Fitting a nanobody to the UPF0102 protein L21SP5_01635

Let's begin with the surface our nanobody covers: a helical face with charged side chains around a tryptophan and a small nonpolar patch, bordered by a strand and loops. It belongs to the UPF0102 protein L21SP5_01635, from Bacteroidota. Every structure and every change in binding here comes from computation, not experiment.

Here is the target: MSQHSETGKWGEALAVDFFAKKKFKIEATNWHWHNKEIDLIVSNQREIIFVEVKTRTAGVLAKPEEALTRAKQKHLLQAANAYIIDHDINKEARFDVITIWINGKQHNLKHTPNAFGPQW

And here is the starting binder: QVQLVESGGGLVQPGGSLRLSCAASGIDLSFMVVGWYRQAPGKQRELVARSLSEYYLEYADSVKGRFTISRDNDKSTVYLQMNSLKPEDTAVYYCNIREYYGDGGDEDDSWGQGTQVTVSS

Backbone model:
């Protein structure tokens, strides 16, 4: 198992714990639809949140809060729509980003709520 | 390299329950992937349950709904609650701990000595 694979897994686990501690239900992790994937799907009574998780290792110059590309946003919107239809979701949908910097045993997590929305 | 002490195994009838414990004294589990593996005679060791964090849990399909992994980071202890046990669950069960920030080699894993679970009528 490569270092990159385990680092990405830890970032996803930290994101899961972040939302679970805020009393969100974890609906799915790594949900696949055709060739698209949603990293994390969580919900409460009012909202369903589709979450993209970005993980960086310390020593990399890239900033943790780099914005998603427009192509990636479209990808996530398509997969989220499929999830909503498949599961008859009647909640307000929201798209969040979790950005994580990992440095050994330490990490920093930034939550960006409503990072993007449908471009209709 | 770390000391893992497993307990809770034994003989049980089908449909019964057991709770396995793995004491990882002196280890902060907050930074660890923890898990339970099992090996039946003549079989390869297989994953049973894995906790990537306090709330991110993974299970083998054969045990979903019957087994629950948990951890108590304050006590440095990992648990496996096994319900509705079947004869095919008979195996030696091993506790495993791996650090996230290691180099990913096999020597980064720590294993217990194993505890026998036998399910027979």
């Amino acid at each position: 198992m490569s270092q990159h694979s385990e680092t990405g897994k830890w970032g996803e686990a930290l994101a899961v714990d972040f939302f679970a501690k805020k009393k969100f239900k974890i609906e799915a992790t790594n949900w696949h639809w055709h060739n698209k994937e949603i990293d994390l799907i969580v919900s409460n009574q009012r909202e369903i949140i589709f979450v993209e998780v970005k993980t960086r290792t310390a020593g990399v110059l890239a900033k943790p809060e780099e914005a998603l590309t427009r192509a990636k946003q479209k990808h996530l919107l398509q997969a989220a729509n499929a999830y909503i239809i498949d599961h008859d979701i009647n909640k307000e949908a929201r798209f969040d980003v979790i950005t994580i910097w990992i440095n050994g045993k330490q990490h920093n997590l930034k939550h960006t709520p409503n990072a993007f929305g449908p471009q209709w | 390299q770390v000391q893992l002490v497993e307990s809770g195994g034994g003989l049980v009838q089908p449909g019964g329950s057991l709770r396995l414990s793995c004491a990882a004294s002196g280890i902060d589990l907050s930074f660890m992937v923890v898990g339970w593996y099992r090996q039946a005679p003549g079989k390869q060791r297989e994953l049973v349950a894995r906790s990537l964090s306090e709330y991110y849990l993974e299970y083998a399909d054969s045990v979903k709904g019957r087994f629950t992994i948990s951890r108590d980071n304050d006590k440095s202890t990992v648990y496996l609650q096994m319900n509705s046990l079947k004869p095919e669950d008979t195996a030696v069960y091993y506790c495993n701990i791996r650090e996230y920030y290691g180099d990913g080699g096999d020597e980064d894993d720590s294993w217990g000595q194993g505890t026998q679970v036998t399910v027979s009528s």

Numbering runs sequentially along each chain, without an antibody scheme. The binder's CDR2 loop lies along the helix, while CDR1 and CDR3 reach target Trp10 and Lys105. Every mutation is in the binder, and each mutant is compared with the parent sequence, meaning the best design so far.

Mutant 1. We start with Y100T, replacing a CDR3 tyrosine that rests against target Lys9 and Trp10. Predicted affinity decreases sharply, and the binder can no longer be placed reliably. Threonine is probably too short to cover the tryptophan and the lysine's hydrocarbon stem.

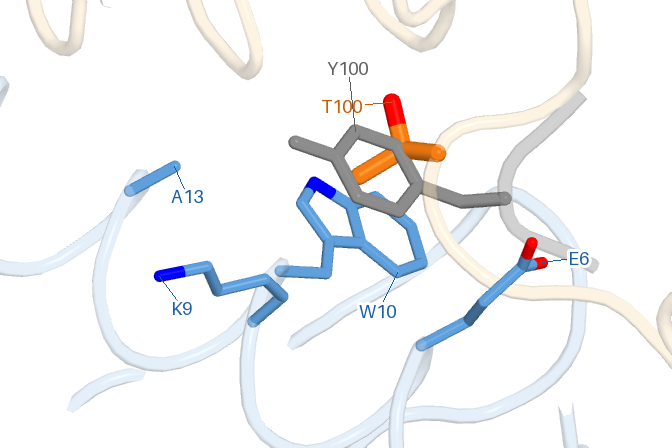
Y100T overlaid on the parent's pose, with the old side chain gray, the new one orange, and target Glu6, Lys9, Trp10 and Ala13 blue. Here and below, any dashes link polar atoms that lie close in one sampled model; only those that persist from model to model count as bonds in the text.

Mutant 2. In CDR2, L52N replaces a leucine touching target Lys9, and S53D a serine that touches target Ala13 and hydrogen-bonds to Asp17. The pair comes out far behind in the prediction, with no dependable pose. Repulsion between the two aspartates is plausible, though losing the leucine may also matter.

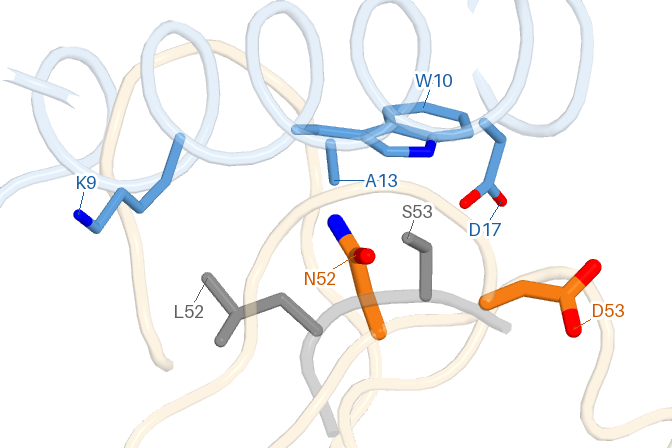
L52N and S53D on the parent's pose, with target Lys9, Trp10, Ala13 and Asp17.

Mutant 3. Y56R changes a CDR2 tyrosine that lies over target Glu12, Ala13, Val16 and Thr29 and hydrogen-bonds to Asn30. This is a much poorer predicted binder, and its placement is uncertain. A flexible, charged arginine presumably suits this partly nonpolar patch less than a ring does.

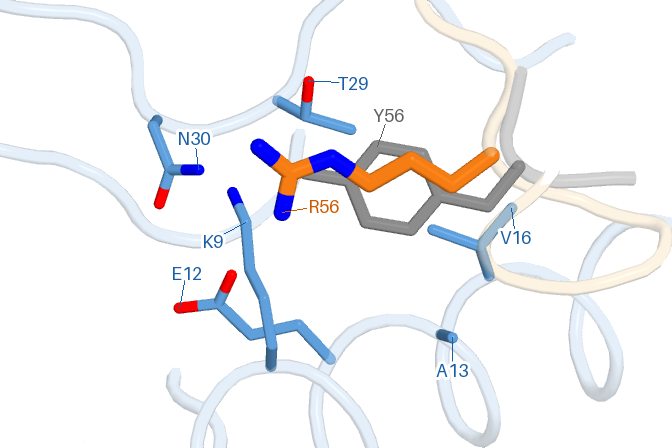
Y56R on the parent's pose, near target Glu12, Ala13, Val16, Thr29 and Asn30.

Mutant 4. Y56H alters that same tyrosine, while E54K reverses a charge that only grazes target Asp17 and Lys21. The mutant underperforms badly in silico. We have no trustworthy contacts to inspect; histidine may cover the patch poorly, or the new lysine may repel target Lys21.

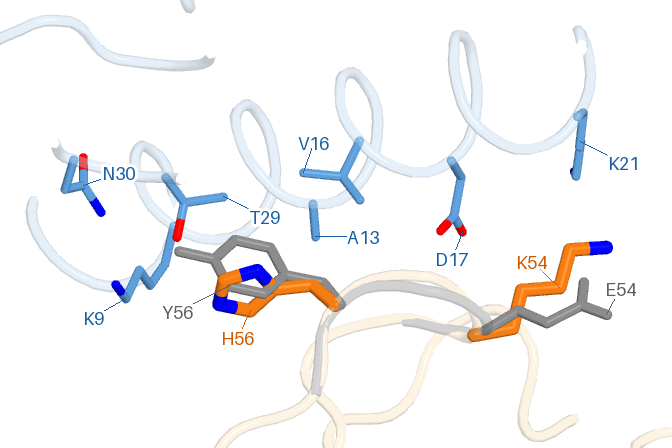
E54K and Y56H on the parent's pose, near target Ala13, Val16, Asp17 and Lys21.

Mutant 5. Y100I removes the ring beside target Lys9 and Trp10, and G104M replaces a CDR3 glycine that skims target Gln3 and Glu6. Predicted affinity decreases, and the pose is unclear. The loss is milder than with Y100T, perhaps because isoleucine is more hydrophobic, but the methionine confounds that comparison.

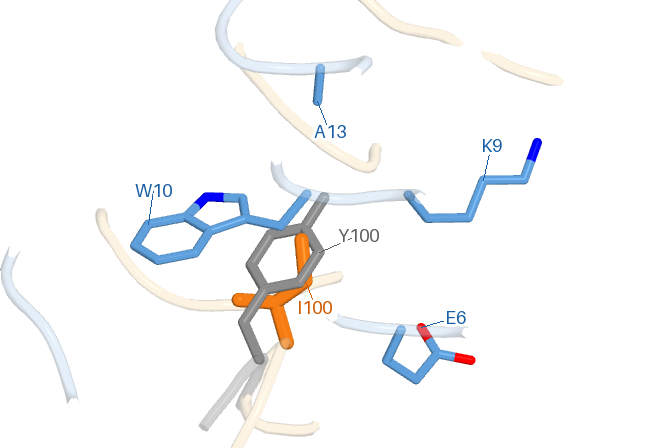
Y100I beside target Glu6, Lys9, Trp10 and Ala13.

Mutant 6. Y56F takes the hydroxyl off the tyrosine bonded to target Asn30, and Y101W enlarges a CDR3 ring against target Gly104 and Lys105. Together they are predicted to be very harmful, leaving no reliable pose. The missing hydroxyl, the extra bulk or both could be responsible.

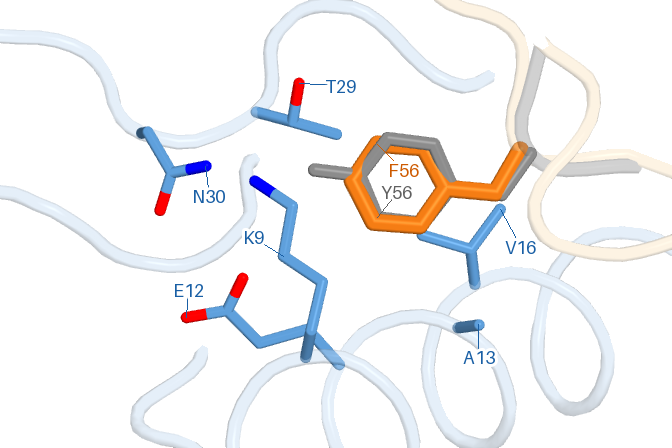
Y56F with target Glu12, Ala13, Val16, Thr29 and Asn30.

Mutant 7. S53P replaces the serine contacting target Ala13 and Asp17, and D103E lengthens a CDR3 acid that brushes target Gln3. Predicted affinity decreases steeply, and no convincing placement emerges. Proline cannot donate a hydrogen bond and restricts the backbone, making it the likelier cause, though it is not tested alone.

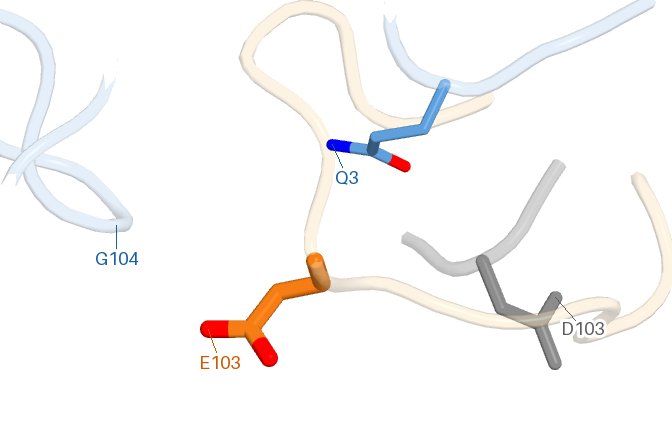
D103E on the parent's pose, with target Gln3 and Gly104.

Mutant 8. F31L changes the CDR1 phenylalanine touching target Trp10 and Lys105, while Y56H again changes the ring over target Val16. This mutant comes out behind in the prediction, without a settled pose. Reduced aromatic packing could explain it, but we cannot divide the loss between the two sites.

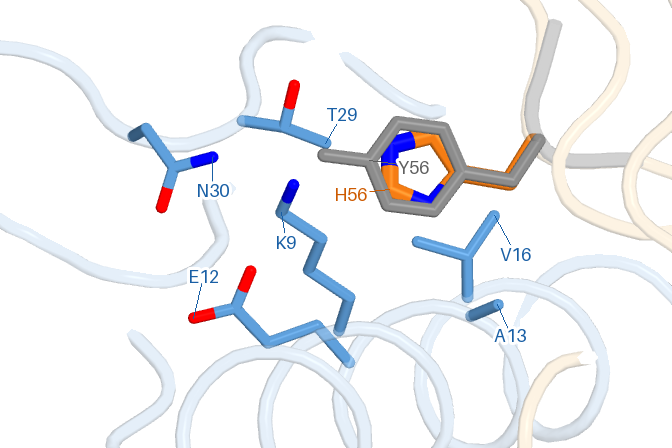
Y56H among target Glu12, Ala13, Val16, Thr29 and Asn30.

Mutant 9. E54L and E99Q replace two glutamates, one in CDR2 grazing target Asp17 and Lys21, the other in CDR3 grazing target Glu6. Predicted affinity increases, and both mutations enter the parent sequence. Leu54 hydrogen-bonds through its backbone to target Asp17, while Gln99 leans on target Lys105 and hydrogen-bonds to its backbone. The pose also shifts: binder Phe31 leaves target Trp10 for His107, binder Val33 meets that tryptophan, and binder Arg50 forms a salt bridge with target Glu6. Removing negative charges near target acids may allow this rearrangement, but neither mutation can be credited separately.

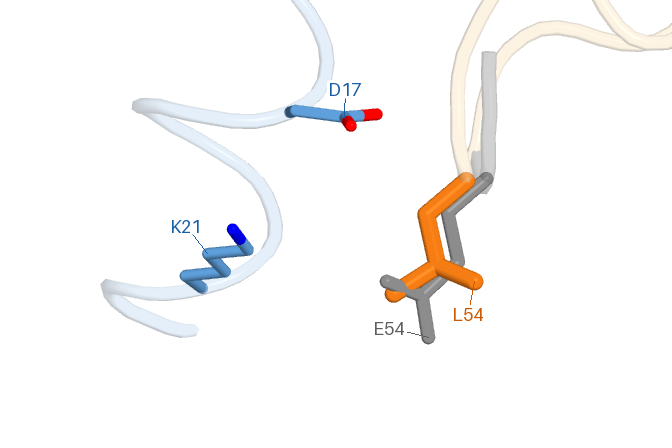
E54L beside target Asp17 and Lys21.

Mutant 10. L54E restores glutamate where the backbone bonds to target Asp17, and E58D shortens a CDR2 acid paired with target Lys9. The result is a far poorer predicted binder, of uncertain orientation. Charge repulsion may have returned, and aspartate may fall short of the lysine.

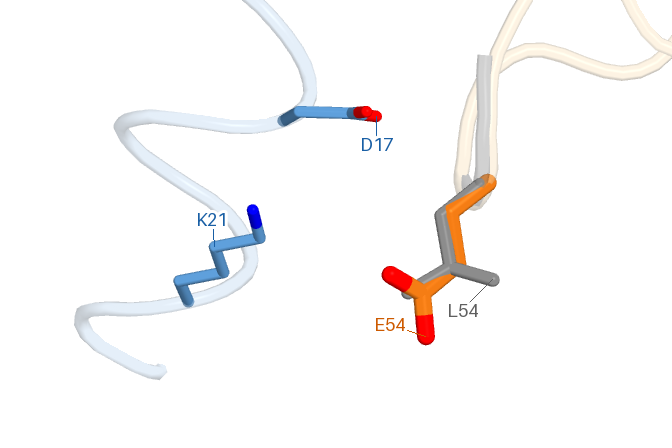
L54E beside target Asp17 and Lys21.

Mutant 11. R98K changes a CDR3 arginine that initially pairs with target Glu6 but has no consistent contact in the current parent sequence. It is predicted to be harmless, with no clear gain, so arginine stays. Lysine finds no lasting partner either, which probably explains the tolerance.

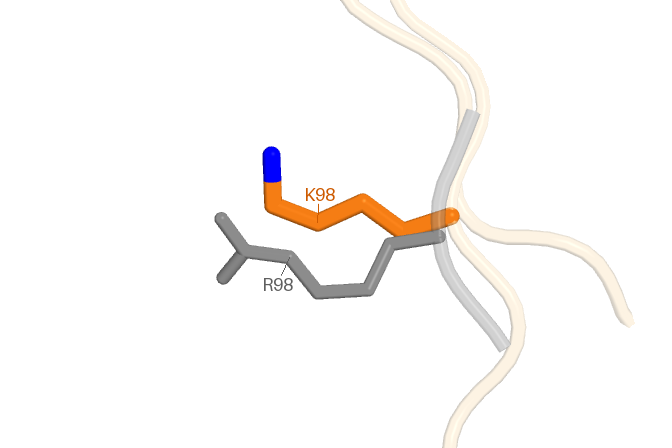
R98K, with no target residue near enough to draw.

Mutant 12. L52F enlarges the leucine on target Lys9, and G102E replaces a CDR3 glycine whose backbone hydrogen-bonds to target Thr57 and Gly104. In silico, the pair underperforms by a wide margin and cannot be placed with confidence. Phenylalanine might crowd the helix, or glutamate might disturb a turn that needs glycine.

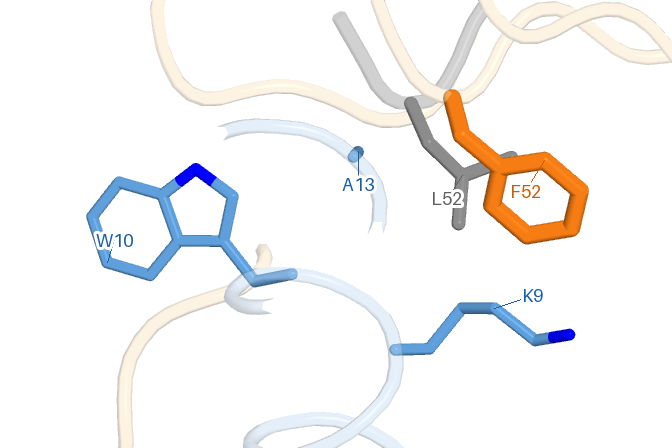
L52F with target Lys9, Trp10 and Ala13.

Mutant 13. G105Y puts a ring on a CDR3 glycine that scarcely reaches target Gln3 and Thr7. Predicted affinity decreases. The tyrosine makes no persistent contact, so it may cost the loop flexibility while giving nothing back.

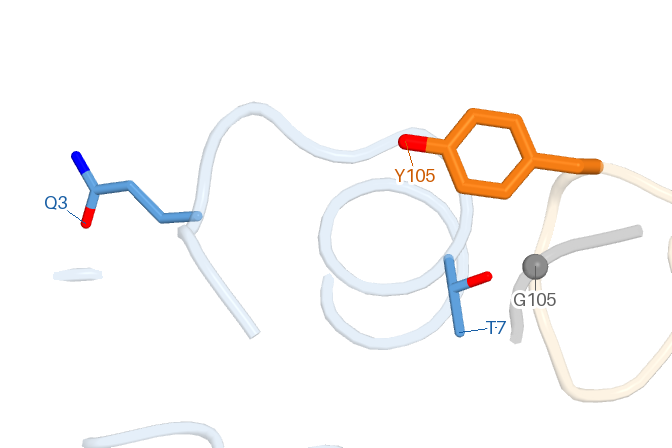
G105Y near target Gln3 and Thr7.

Mutant 14. G105T puts a smaller, branched residue at the same spot near target Gln3 and Thr7. It comes out behind in the prediction. Threonine has no stable target partner, and binder Val33 loses its contact with target Trp10. Both substitutions fit the idea that this loop benefits from glycine's freedom.

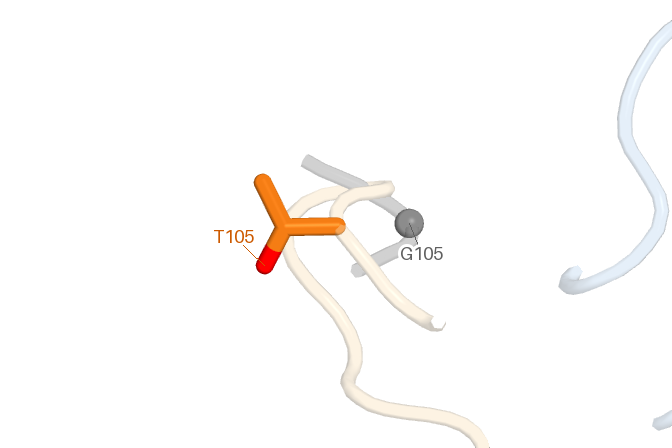
G105T, with the parent overlaid on the mutant's pose and no target residue near enough to draw.

Mutant 15. F31K puts a charge in place of the ring on target His107. Y55F trims a CDR2 tyrosine that rests on target Asp17 and Ala20, its backbone bonded to that aspartate. The combination is predicted to be strongly harmful, and the pose is unresolved. Lysine is the more drastic change and the likelier cause, but the hydroxyl could matter too.

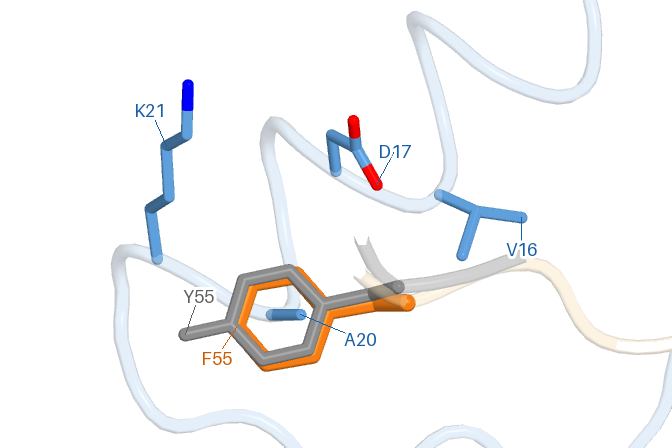
Y55F with target Val16, Asp17, Ala20 and Lys21.

Mutant 16. L54E changes the leucine whose backbone bonds to target Asp17, and Y56D the tyrosine covering target Ala13, Val16 and Thr29. Predicted affinity decreases greatly, with no credible placement. We can infer a double cost: acids approach an acidic target residue, and the nonpolar patch loses its cover.

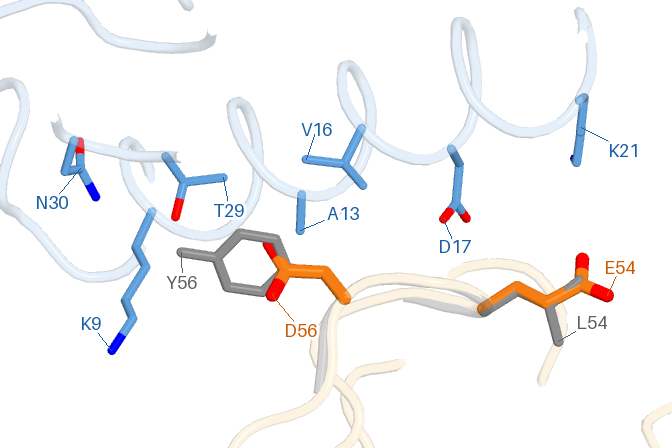
L54E and Y56D on the parent's pose, near target Ala13, Val16, Asp17, Lys21 and Thr29.

Mutant 17. Y101L exchanges the ring against target Gly104 and Lys105 for an aliphatic side chain. The mutant outperforms the parent sequence in silico, and we keep it. Leu101 still lies against target Lys105, though no longer against Gly104. A smaller hydrophobic group may fit the lysine's stem better, but the contacts alone don't explain the gain.

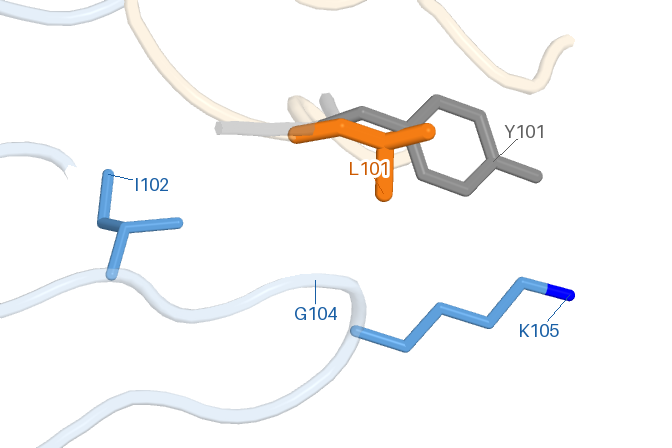
Y101L with target Ile102, Gly104 and Lys105.

Our best design therefore carries E54L, E99Q and Y101L. It is a far better predicted binder than the start, although its interface is modelled with only moderate confidence.

Its sequence is: QVQLVESGGGLVQPGGSLRLSCAASGIDLSFMVVGWYRQAPGKQRELVARSLSLYYLEYADSVKGRFTISRDNDKSTVYLQMNSLKPEDTAVYYCNIRQYLGDGGDEDDSWGQGTQVTVSS

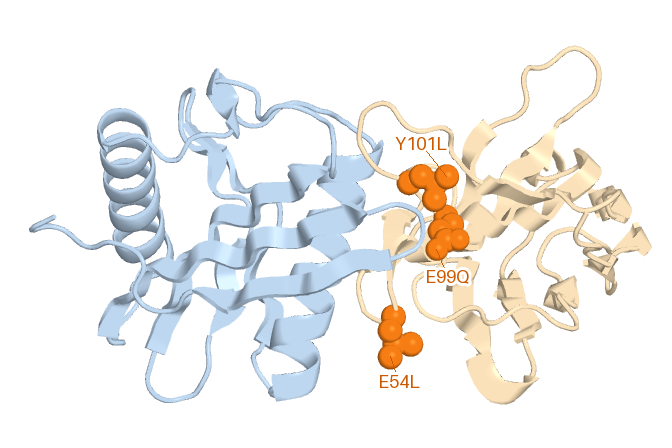
The final complex, with the target pale blue, the binder pale orange and the side chains changed by E54L, E99Q and Y101L as orange spheres.

So what does this target want? Along the helix, the predictions favor keeping CDR2's mix of packing and hydrogen bonds: leucine at binder position 52 against target Lys9, a small donor at 53 for target Asp17, and tyrosines at 55 and 56 over target Ala13, Val16, Ala20 and Thr29. The binder's backbone at 54 and 55 also holds that aspartate. Target Trp10 is covered by binder Val33 and Tyr100, and target His107 by binder Phe31. Single mutations make the clearest case for keeping binder Tyr56 and Tyr100.

Around target Lys105, the predictions favor a neutral amide at binder position 99 and leucine at 101, with binder Asp108 supplying the opposite charge. Binder Arg50 and Glu58 likewise pair with target Glu6 and Lys9, respectively, although the arginine also sits near that lysine's like charge.

Finally, the predictions argue against replacing binder Gly105 and, on the weaker evidence of paired mutations, against acids at binder positions 53 and 54, proline at 53, lysine at 31, and added bulk at 52, 101 or 102.